# Designing a minibinder against a bacterial nicotinic acid mononucleotide adenyltransferase

The target was a bacterial protein annotated as nicotinic acid mononucleotide adenyltransferase, and the sequence used may be only one domain of it. The site lay mostly across its beta strands and their connecting loops, where aromatic and aliphatic side chains were mixed with polar and charged ones.

Target sequence: MKKYILIALVFIGTAAYAQNSNEPKLEPKGDLTLVTYFYDNGAVQQEGAFNKNGALEGLWTSYDFKGDKLTQGNYSNGIKTGKWFFWTENSLKEVDFVDSKITSVNEWNRKSELAISMK

Starting binder, 92 residues: MKEELIDEIFELVEKISELDKPDIEILDRAFSKLDKKIKDLEARSPPNITYLDYVIIKIVDLEVSREELSKLSEEQLKIIVEVLEEVYEEFQ

Folding the sequences together gives this model.
Amino acid sequence: MKKYILIALVFIGTAAYAQNSNEPKLEPKGDLTLVTYFYDNGAVQQEGAFNKNGALEGLWTSYDFKGDKLTQGNYSNGIKTGKWFFWTENSLKEVDFVDSKITSVNEWNRKSELAISMK
Amino acid sequence: MKEELIDEIFELVEKISELDKPDIEILDRAFSKLDKKIKDLEARSPPNITYLDYVIIKIVDLEVSREELSKLSEEQLKIIVEVLEEVYEEFQ
């Protein structure tokens, strides 16, 4: 009595498994390096730039996995500067930075989002 | 392990929530410490970092969820733990 076990497990290419949150997209642009980070599902998680020293520079934006903004603001040589926006389920916060310190926080509930968009 | 780090974050959130300090002061100290840790990482790995700013906001507002934290890497969770530990210690 012969028992044959045919093992024909052929691994088809798995390029679809290569995408993960640890593989940012980098693109040179002048003195900056543009960067995009991704969620495991391929949606953009955050994007911005690095300067030639490798520090965060210019406008940075983060998103939830549905593509709605969560944070947006500017860095100068790795330090938050100017006006920053934070979108939560309940509110939009504006946080002003001067000399690396918070100088004001304005908060609007979801009902006042139209007034915030005029700033 | 990510679950242990998430548990530690919630423990720290509770401890920080018991401080008699204005939210703006806690937020200012948390962002200052986060920025320093991000700068320390620049040479070694590209940060996916501005989501951490959002998480800090949610923590100070006491609105952070386990689901939101589970989206962070183990390295990002460690950064949050360190930030919260240092903020708590600063006010002791």

The binder met this surface mainly through its second and third helices. All structures and gains or losses in binding described here were computed, and none was checked by experiment. Each design was made from the best design so far and compared with it.

## The second helix and the start of the third

The first design, I24A+R44Y, was favored by the calculation. Binder I24, in the second helix, had rested against target I102 and V105, and the smaller alanine reached only V105. Loop position 44 made no lasting contact as either arginine or tyrosine. The binder settled differently, bringing its P46 against target F50 and W60 and its P47 against target Q45, while giving up polar links that included the salt bridge from binder D35 to target K80. The improved seating of the prolines may explain the gain, though neither mutation could be credited alone. Both were carried forward.

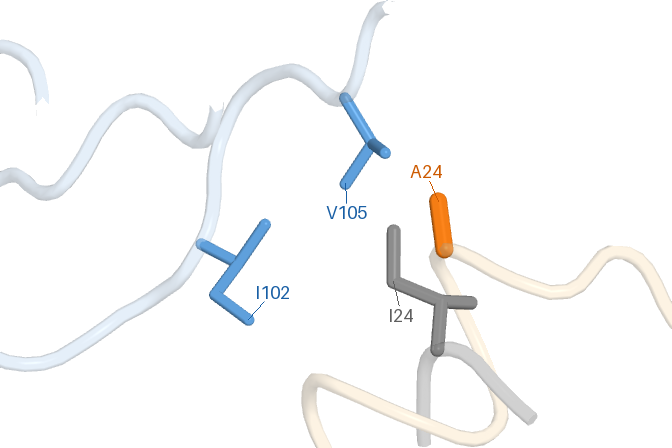
Binder mutation I24A beside target I102 and V105, with the old side chain in gray, the new one in orange and target residues in blue. In every panel, a dashed line is a polar contact in that particular model; the discussion ignores those that don't recur across predictions.

P46I was disfavored by the calculation. At the start of the third helix, binder P46 had nestled among target Y37, F50, L56 and W60, whereas isoleucine only grazed Y37. The binder moved, and its A24, F31 and P47 lost contacts too. Proline's compact ring stacks well against aromatic faces and restrains the backbone, so this patch probably needed that shape as well as a nonpolar surface.

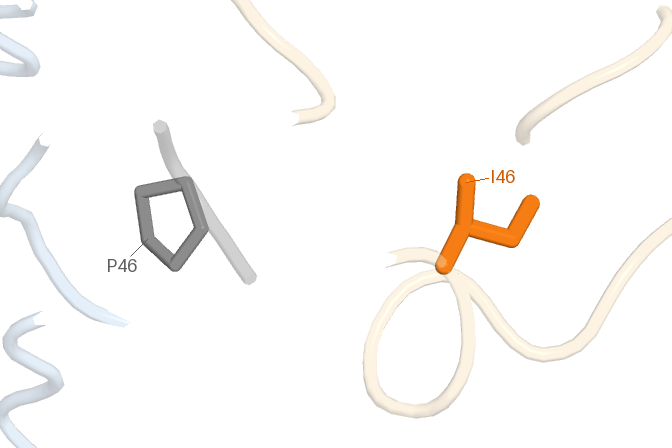
P46I, with the old binder laid onto the new pose and no target residue near enough to be drawn.

P46E, at the same position, was strongly disfavored. Glutamate kept no stable contact with the aromatic patch, and the binder again shifted, separating its P47 from target Q45. A carboxylate is costly to bury among nonpolar side chains, which may be why it fared worse than isoleucine. Binder D35 regained its salt bridge to target K80 in both variants without rescuing either, and the proline stayed.

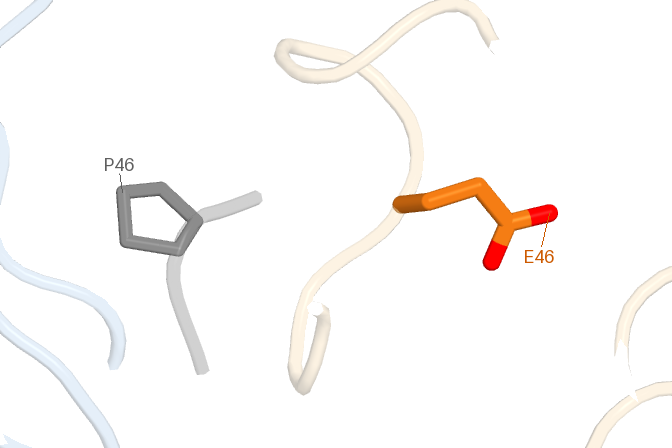
P46E, with the old binder laid onto the new pose and no target residue close enough to show.

The calculation also weighed heavily against D23N+D28W+P47W. Binder position 23 stayed clear of the target. Binder D28 had hydrogen bonded to the backbone of target I102, and tryptophan lost that bond while lying against target K101 and I102. Tryptophan at binder position 47 kept target Q45 and made a backbone hydrogen bond to Q46, but left Y37. In the altered pose, binder Y54 also lost its hydrogen bond to the backbone of target W87. The bulky rings may have unseated the binder, but the blame could not be divided among the mutations.

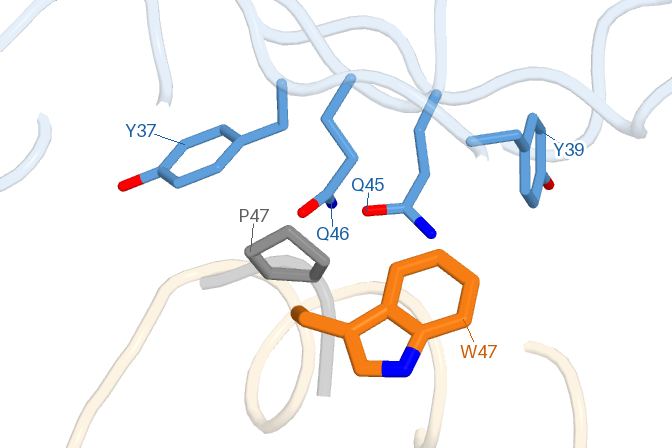
P47W with target Y37, Y39, Q45 and Q46.

## The middle of the sheet

A24L+Y54E was strongly disfavored by the calculation. Leucine at binder position 24 reached target I102 as well as V105, much as the original isoleucine had. In the third helix, binder Y54 had covered target L70, T71 and W87 and hydrogen bonded to the W87 backbone. Glutamate retained only the L70 contact, and the binder slid to a new position. Losing the tyrosine's broad ring and hydrogen bond was the likelier cause, although Y54E was not tested alone.

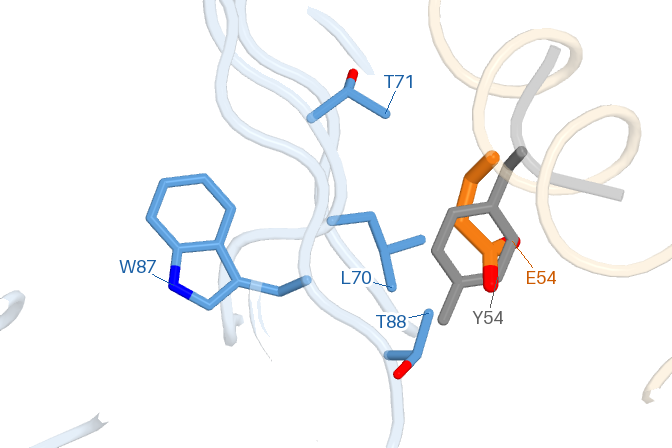
Y54E with target L70, T71, W87 and T88.

A single mutation in the second helix, F31H, was also disfavored by a wide margin. Binder F31 had sat against target F86, F97 and I102, while histidine merely brushed I102. Histidine is aromatic but smaller and much more polar, so it probably could neither fill this hydrophobic patch nor make up for the water it would have to shed. Phenylalanine was retained.

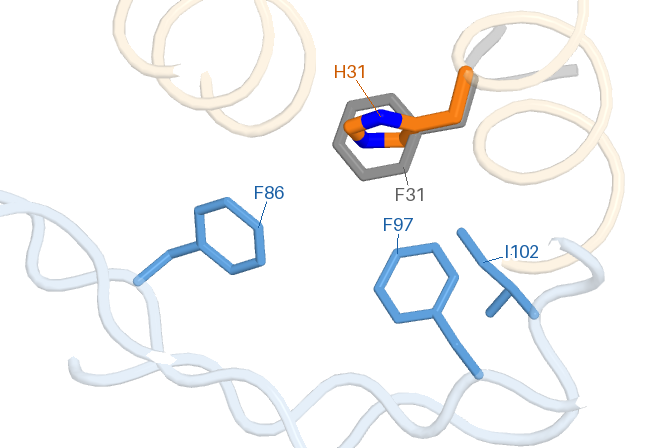
F31H with target F86, F97 and I102.

## Along the third helix

I49E was favored by the calculation and became the best design so far. Binder I49 had no persistent partner on the target, and glutamate came just within reach of target K80. Elsewhere, binder L27 moved its contact from target I102 to V105. Attraction to the lysine was one possible reason for the gain, and replacing an unused hydrophobic side chain with one comfortable in water was another.

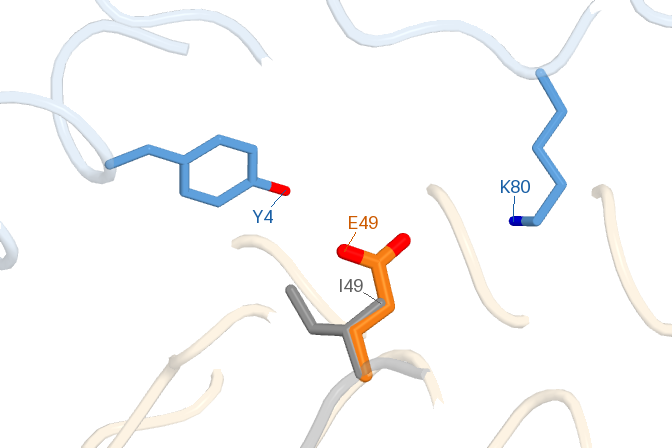
I49E with target Y4 and K80.

Reversing that charge with E49K left the calculated outcome essentially unchanged. The lysine lay near target K80, where like charges should repel, yet no clear penalty appeared. This argued against charge pairing as the main benefit of I49E and suggested that a long, flexible, polar side chain of either sign suited the position. Glutamate remained in the binder.

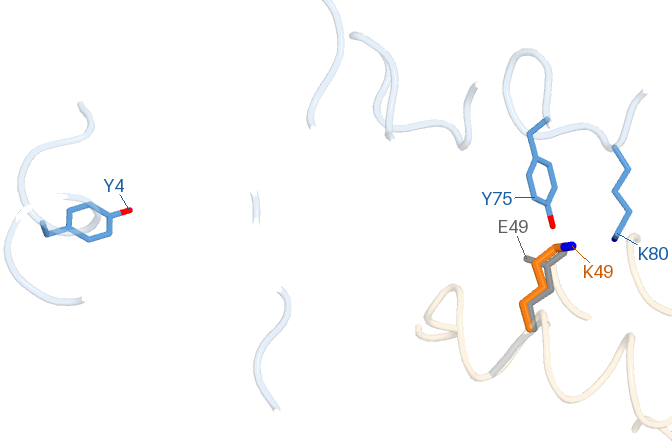
E49K with target Y4, Y75 and K80.

D23E+P47V was neither favored nor disfavored. Binder D23 had only skimmed target K93, and the longer glutamate formed a salt bridge with it while also approaching the negatively charged target E107. Valine at binder position 47 preserved proline's contacts with target Y37 and Q45 and added contact with Q46, including a backbone hydrogen bond. Binder K58 also paired with target E89. These additions brought no net predicted benefit, so the pair was not kept.

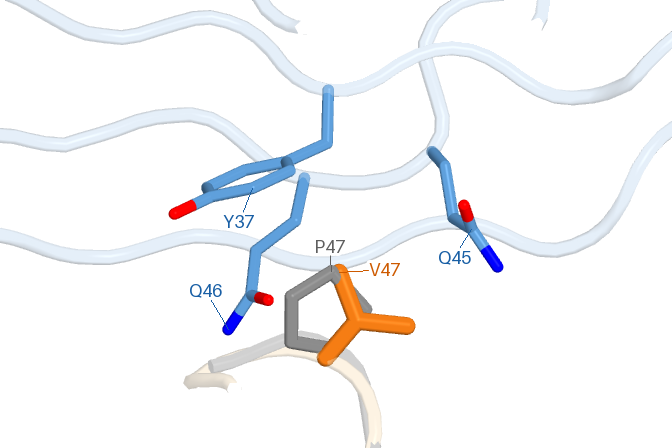
P47V with target Y37, Q45 and Q46.

I57V likewise made no real difference to the calculation. Binder I57 lay against target F86 and K93, and valine, one carbon smaller, still reached both. Binder L27 switched back from target V105 to I102. A slightly smaller branched hydrophobe appeared sufficient here, but with nothing gained, isoleucine stayed.

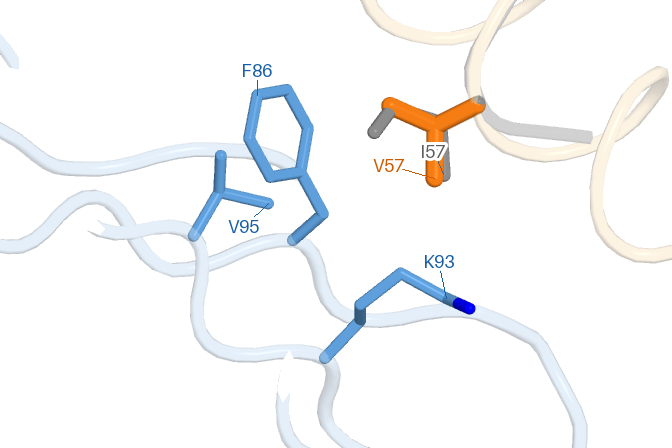
I57V with target F86, K93 and V95.

P46M+Y54E+I57F was heavily disfavored by the calculation. No reliable placement of the binder emerged, so the new contacts could not be read. The design had removed the proline from the target's Y37 and W60 patch, removed the tyrosine from target L70 and W87, and put a larger ring where isoleucine had met target F86. Disturbing so much of the third helix plausibly left it without an anchor, but this said little about methionine or phenylalanine individually.

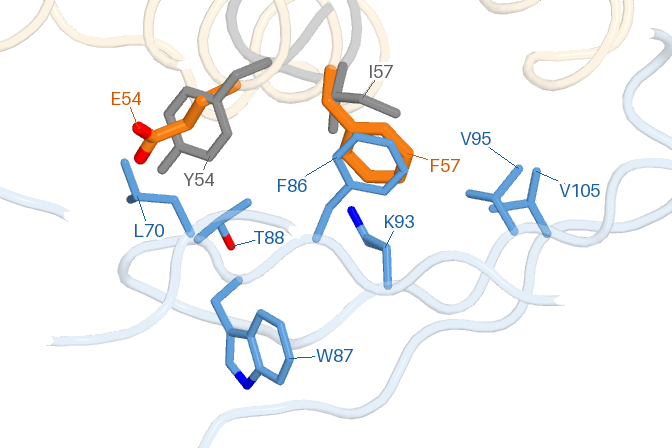
I57F and Y54E with target L70, F86, W87, T88, K93, V95 and V105.

## Around target F86 and K93

D23E on its own came out about level with the best design so far and was not adopted. Glutamate again turned a marginal contact with target K93 into a salt bridge, and binder D28 picked up contact with target K101. Repulsion from nearby target E107 may have offset the attraction, and exposed salt bridges often contribute little because water competes for both partners.

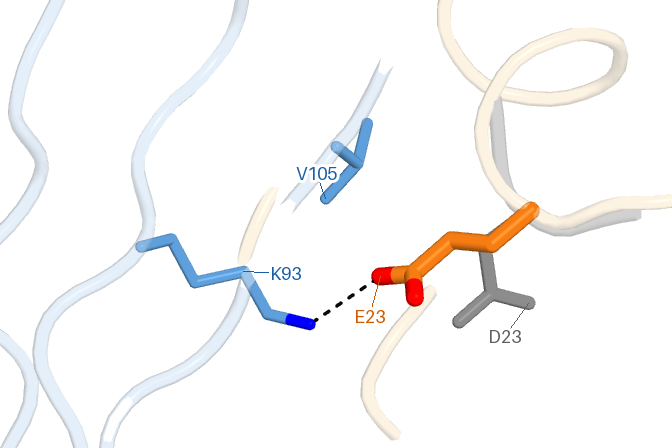
D23E with target K93 and V105.

I57T was disfavored by the calculation. Threonine at this binder position still touched target F86 but lost target K93. Binder L27 made the same switch seen with I57V, so that movement was unlikely to be responsible. Threonine is close to valine in size and shape, with a hydroxyl in place of a methyl. The comparison suggested that the spot between the target's phenyl ring and lysine chain needed a nonpolar occupant.

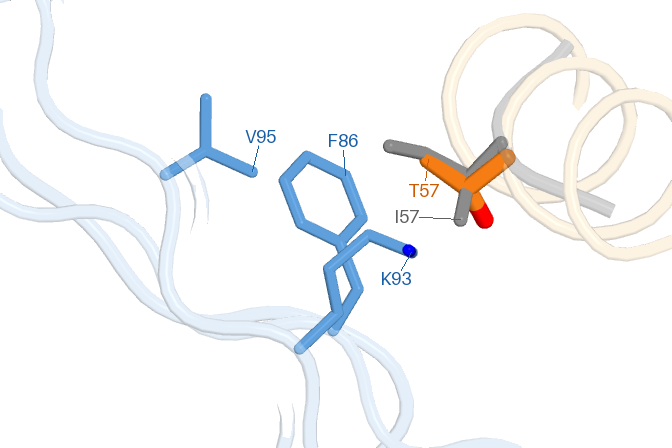
I57T with target F86, K93 and V95.

The calculation disfavored F31V too. Valine held on to target I102 but lost F86 and F97, and binder A24 parted from target V105. New salt bridges from binder D35 to target K80 and from binder E63 to target K93 did not compensate. The loss was milder than with histidine, suggesting that position 31 needed both nonpolar character and reach, which phenylalanine supplied together.

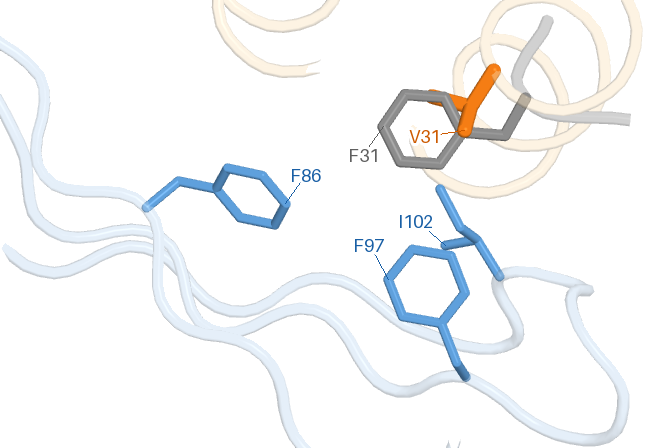
F31V with target F86, F97 and I102.

## Near target Q45 and Q46

P47V alone was neutral in the calculation and was not carried forward. As before, valine kept the binder's contacts with target Y37 and Q45 and added Q46, with a backbone hydrogen bond. Unlike its neighbor at position 46, this proline seemed replaceable by a small branched hydrophobe. The separate results for D23E and P47V also showed that their combination had not concealed a clear gain canceled by a loss.

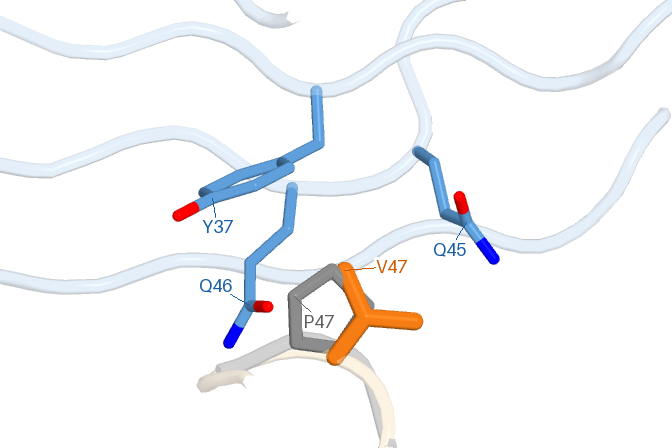
P47V on its own, with target Y37, Q45 and Q46.

D23E+T50S+Y51E was favored by the calculation, and all three mutations were kept. Binder E23 again paired with target K93 close to E107. Binder T50 had hydrogen bonded to target Q46 and leaned on T71, whereas serine made only glancing contact with target Q46, S62 and T71. Binder Y51 had no consistent partner by this stage, and glutamate just reached target Q45. Since D23E alone had been neutral, the gain probably involved position 50, position 51 or the combination. The contacts did not explain it, although exchanging an idle hydrophobic side chain for a polar one echoed I49E.

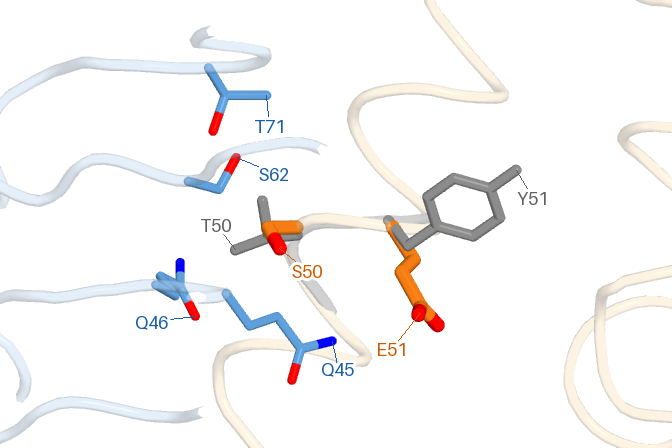
T50S and Y51E with target Q45, Q46, S62 and T71.

## What this target wants from a binder

The best design overall carried D23E+I24A+R44Y+I49E+T50S+Y51E. It was strongly favored over the starting binder by the calculation, and its interface was predicted with confidence.

Final binder: MKEELIDEIFELVEKISELDKPEAEILDRAFSKLDKKIKDLEAYSPPNESELDYVIIKIVDLEVSREELSKLSEEQLKIIVEVLEEVYEEFQ

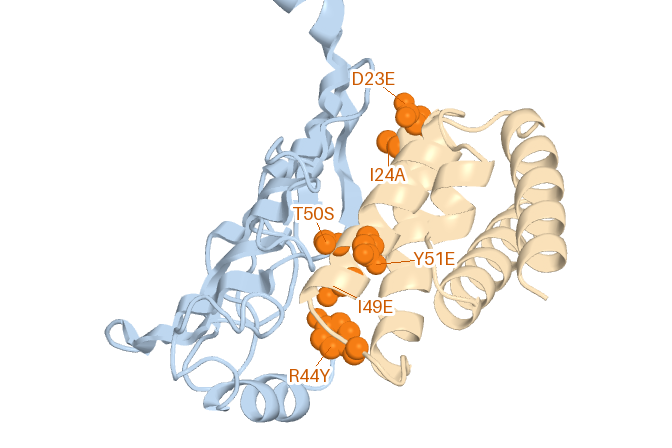
The whole final complex, with the target in pale blue, the binder in pale orange and side chains that differ from the start as orange spheres.

The predictions favored well-fitted nonpolar anchors across the sheet. The clearest were binder proline 46 among target Y37, F50, L56 and W60, phenylalanine 31 against target F86 and I102, and isoleucine or valine 57 against target F86 and K93. Binder Y54, lying over target L70, T71 and W87, and binder D28 both hydrogen bonded to the target backbone and looked worth keeping, though they were changed only alongside other mutations.

Around these anchors, the predictions accepted alanine at binder position 24, proline or valine at 47, and serine and glutamate together at 50 and 51. They favored a long polar residue at 49. In the final model, binder E49 and D53 paired with target K80, and binder E23 and D61 with target K93, but an added salt bridge was not in itself a dependable predicted gain. The changes to avoid were polar residues at binder positions 31, 46 and 57, a small side chain at 31, and even a hydrophobic replacement such as isoleucine for proline 46.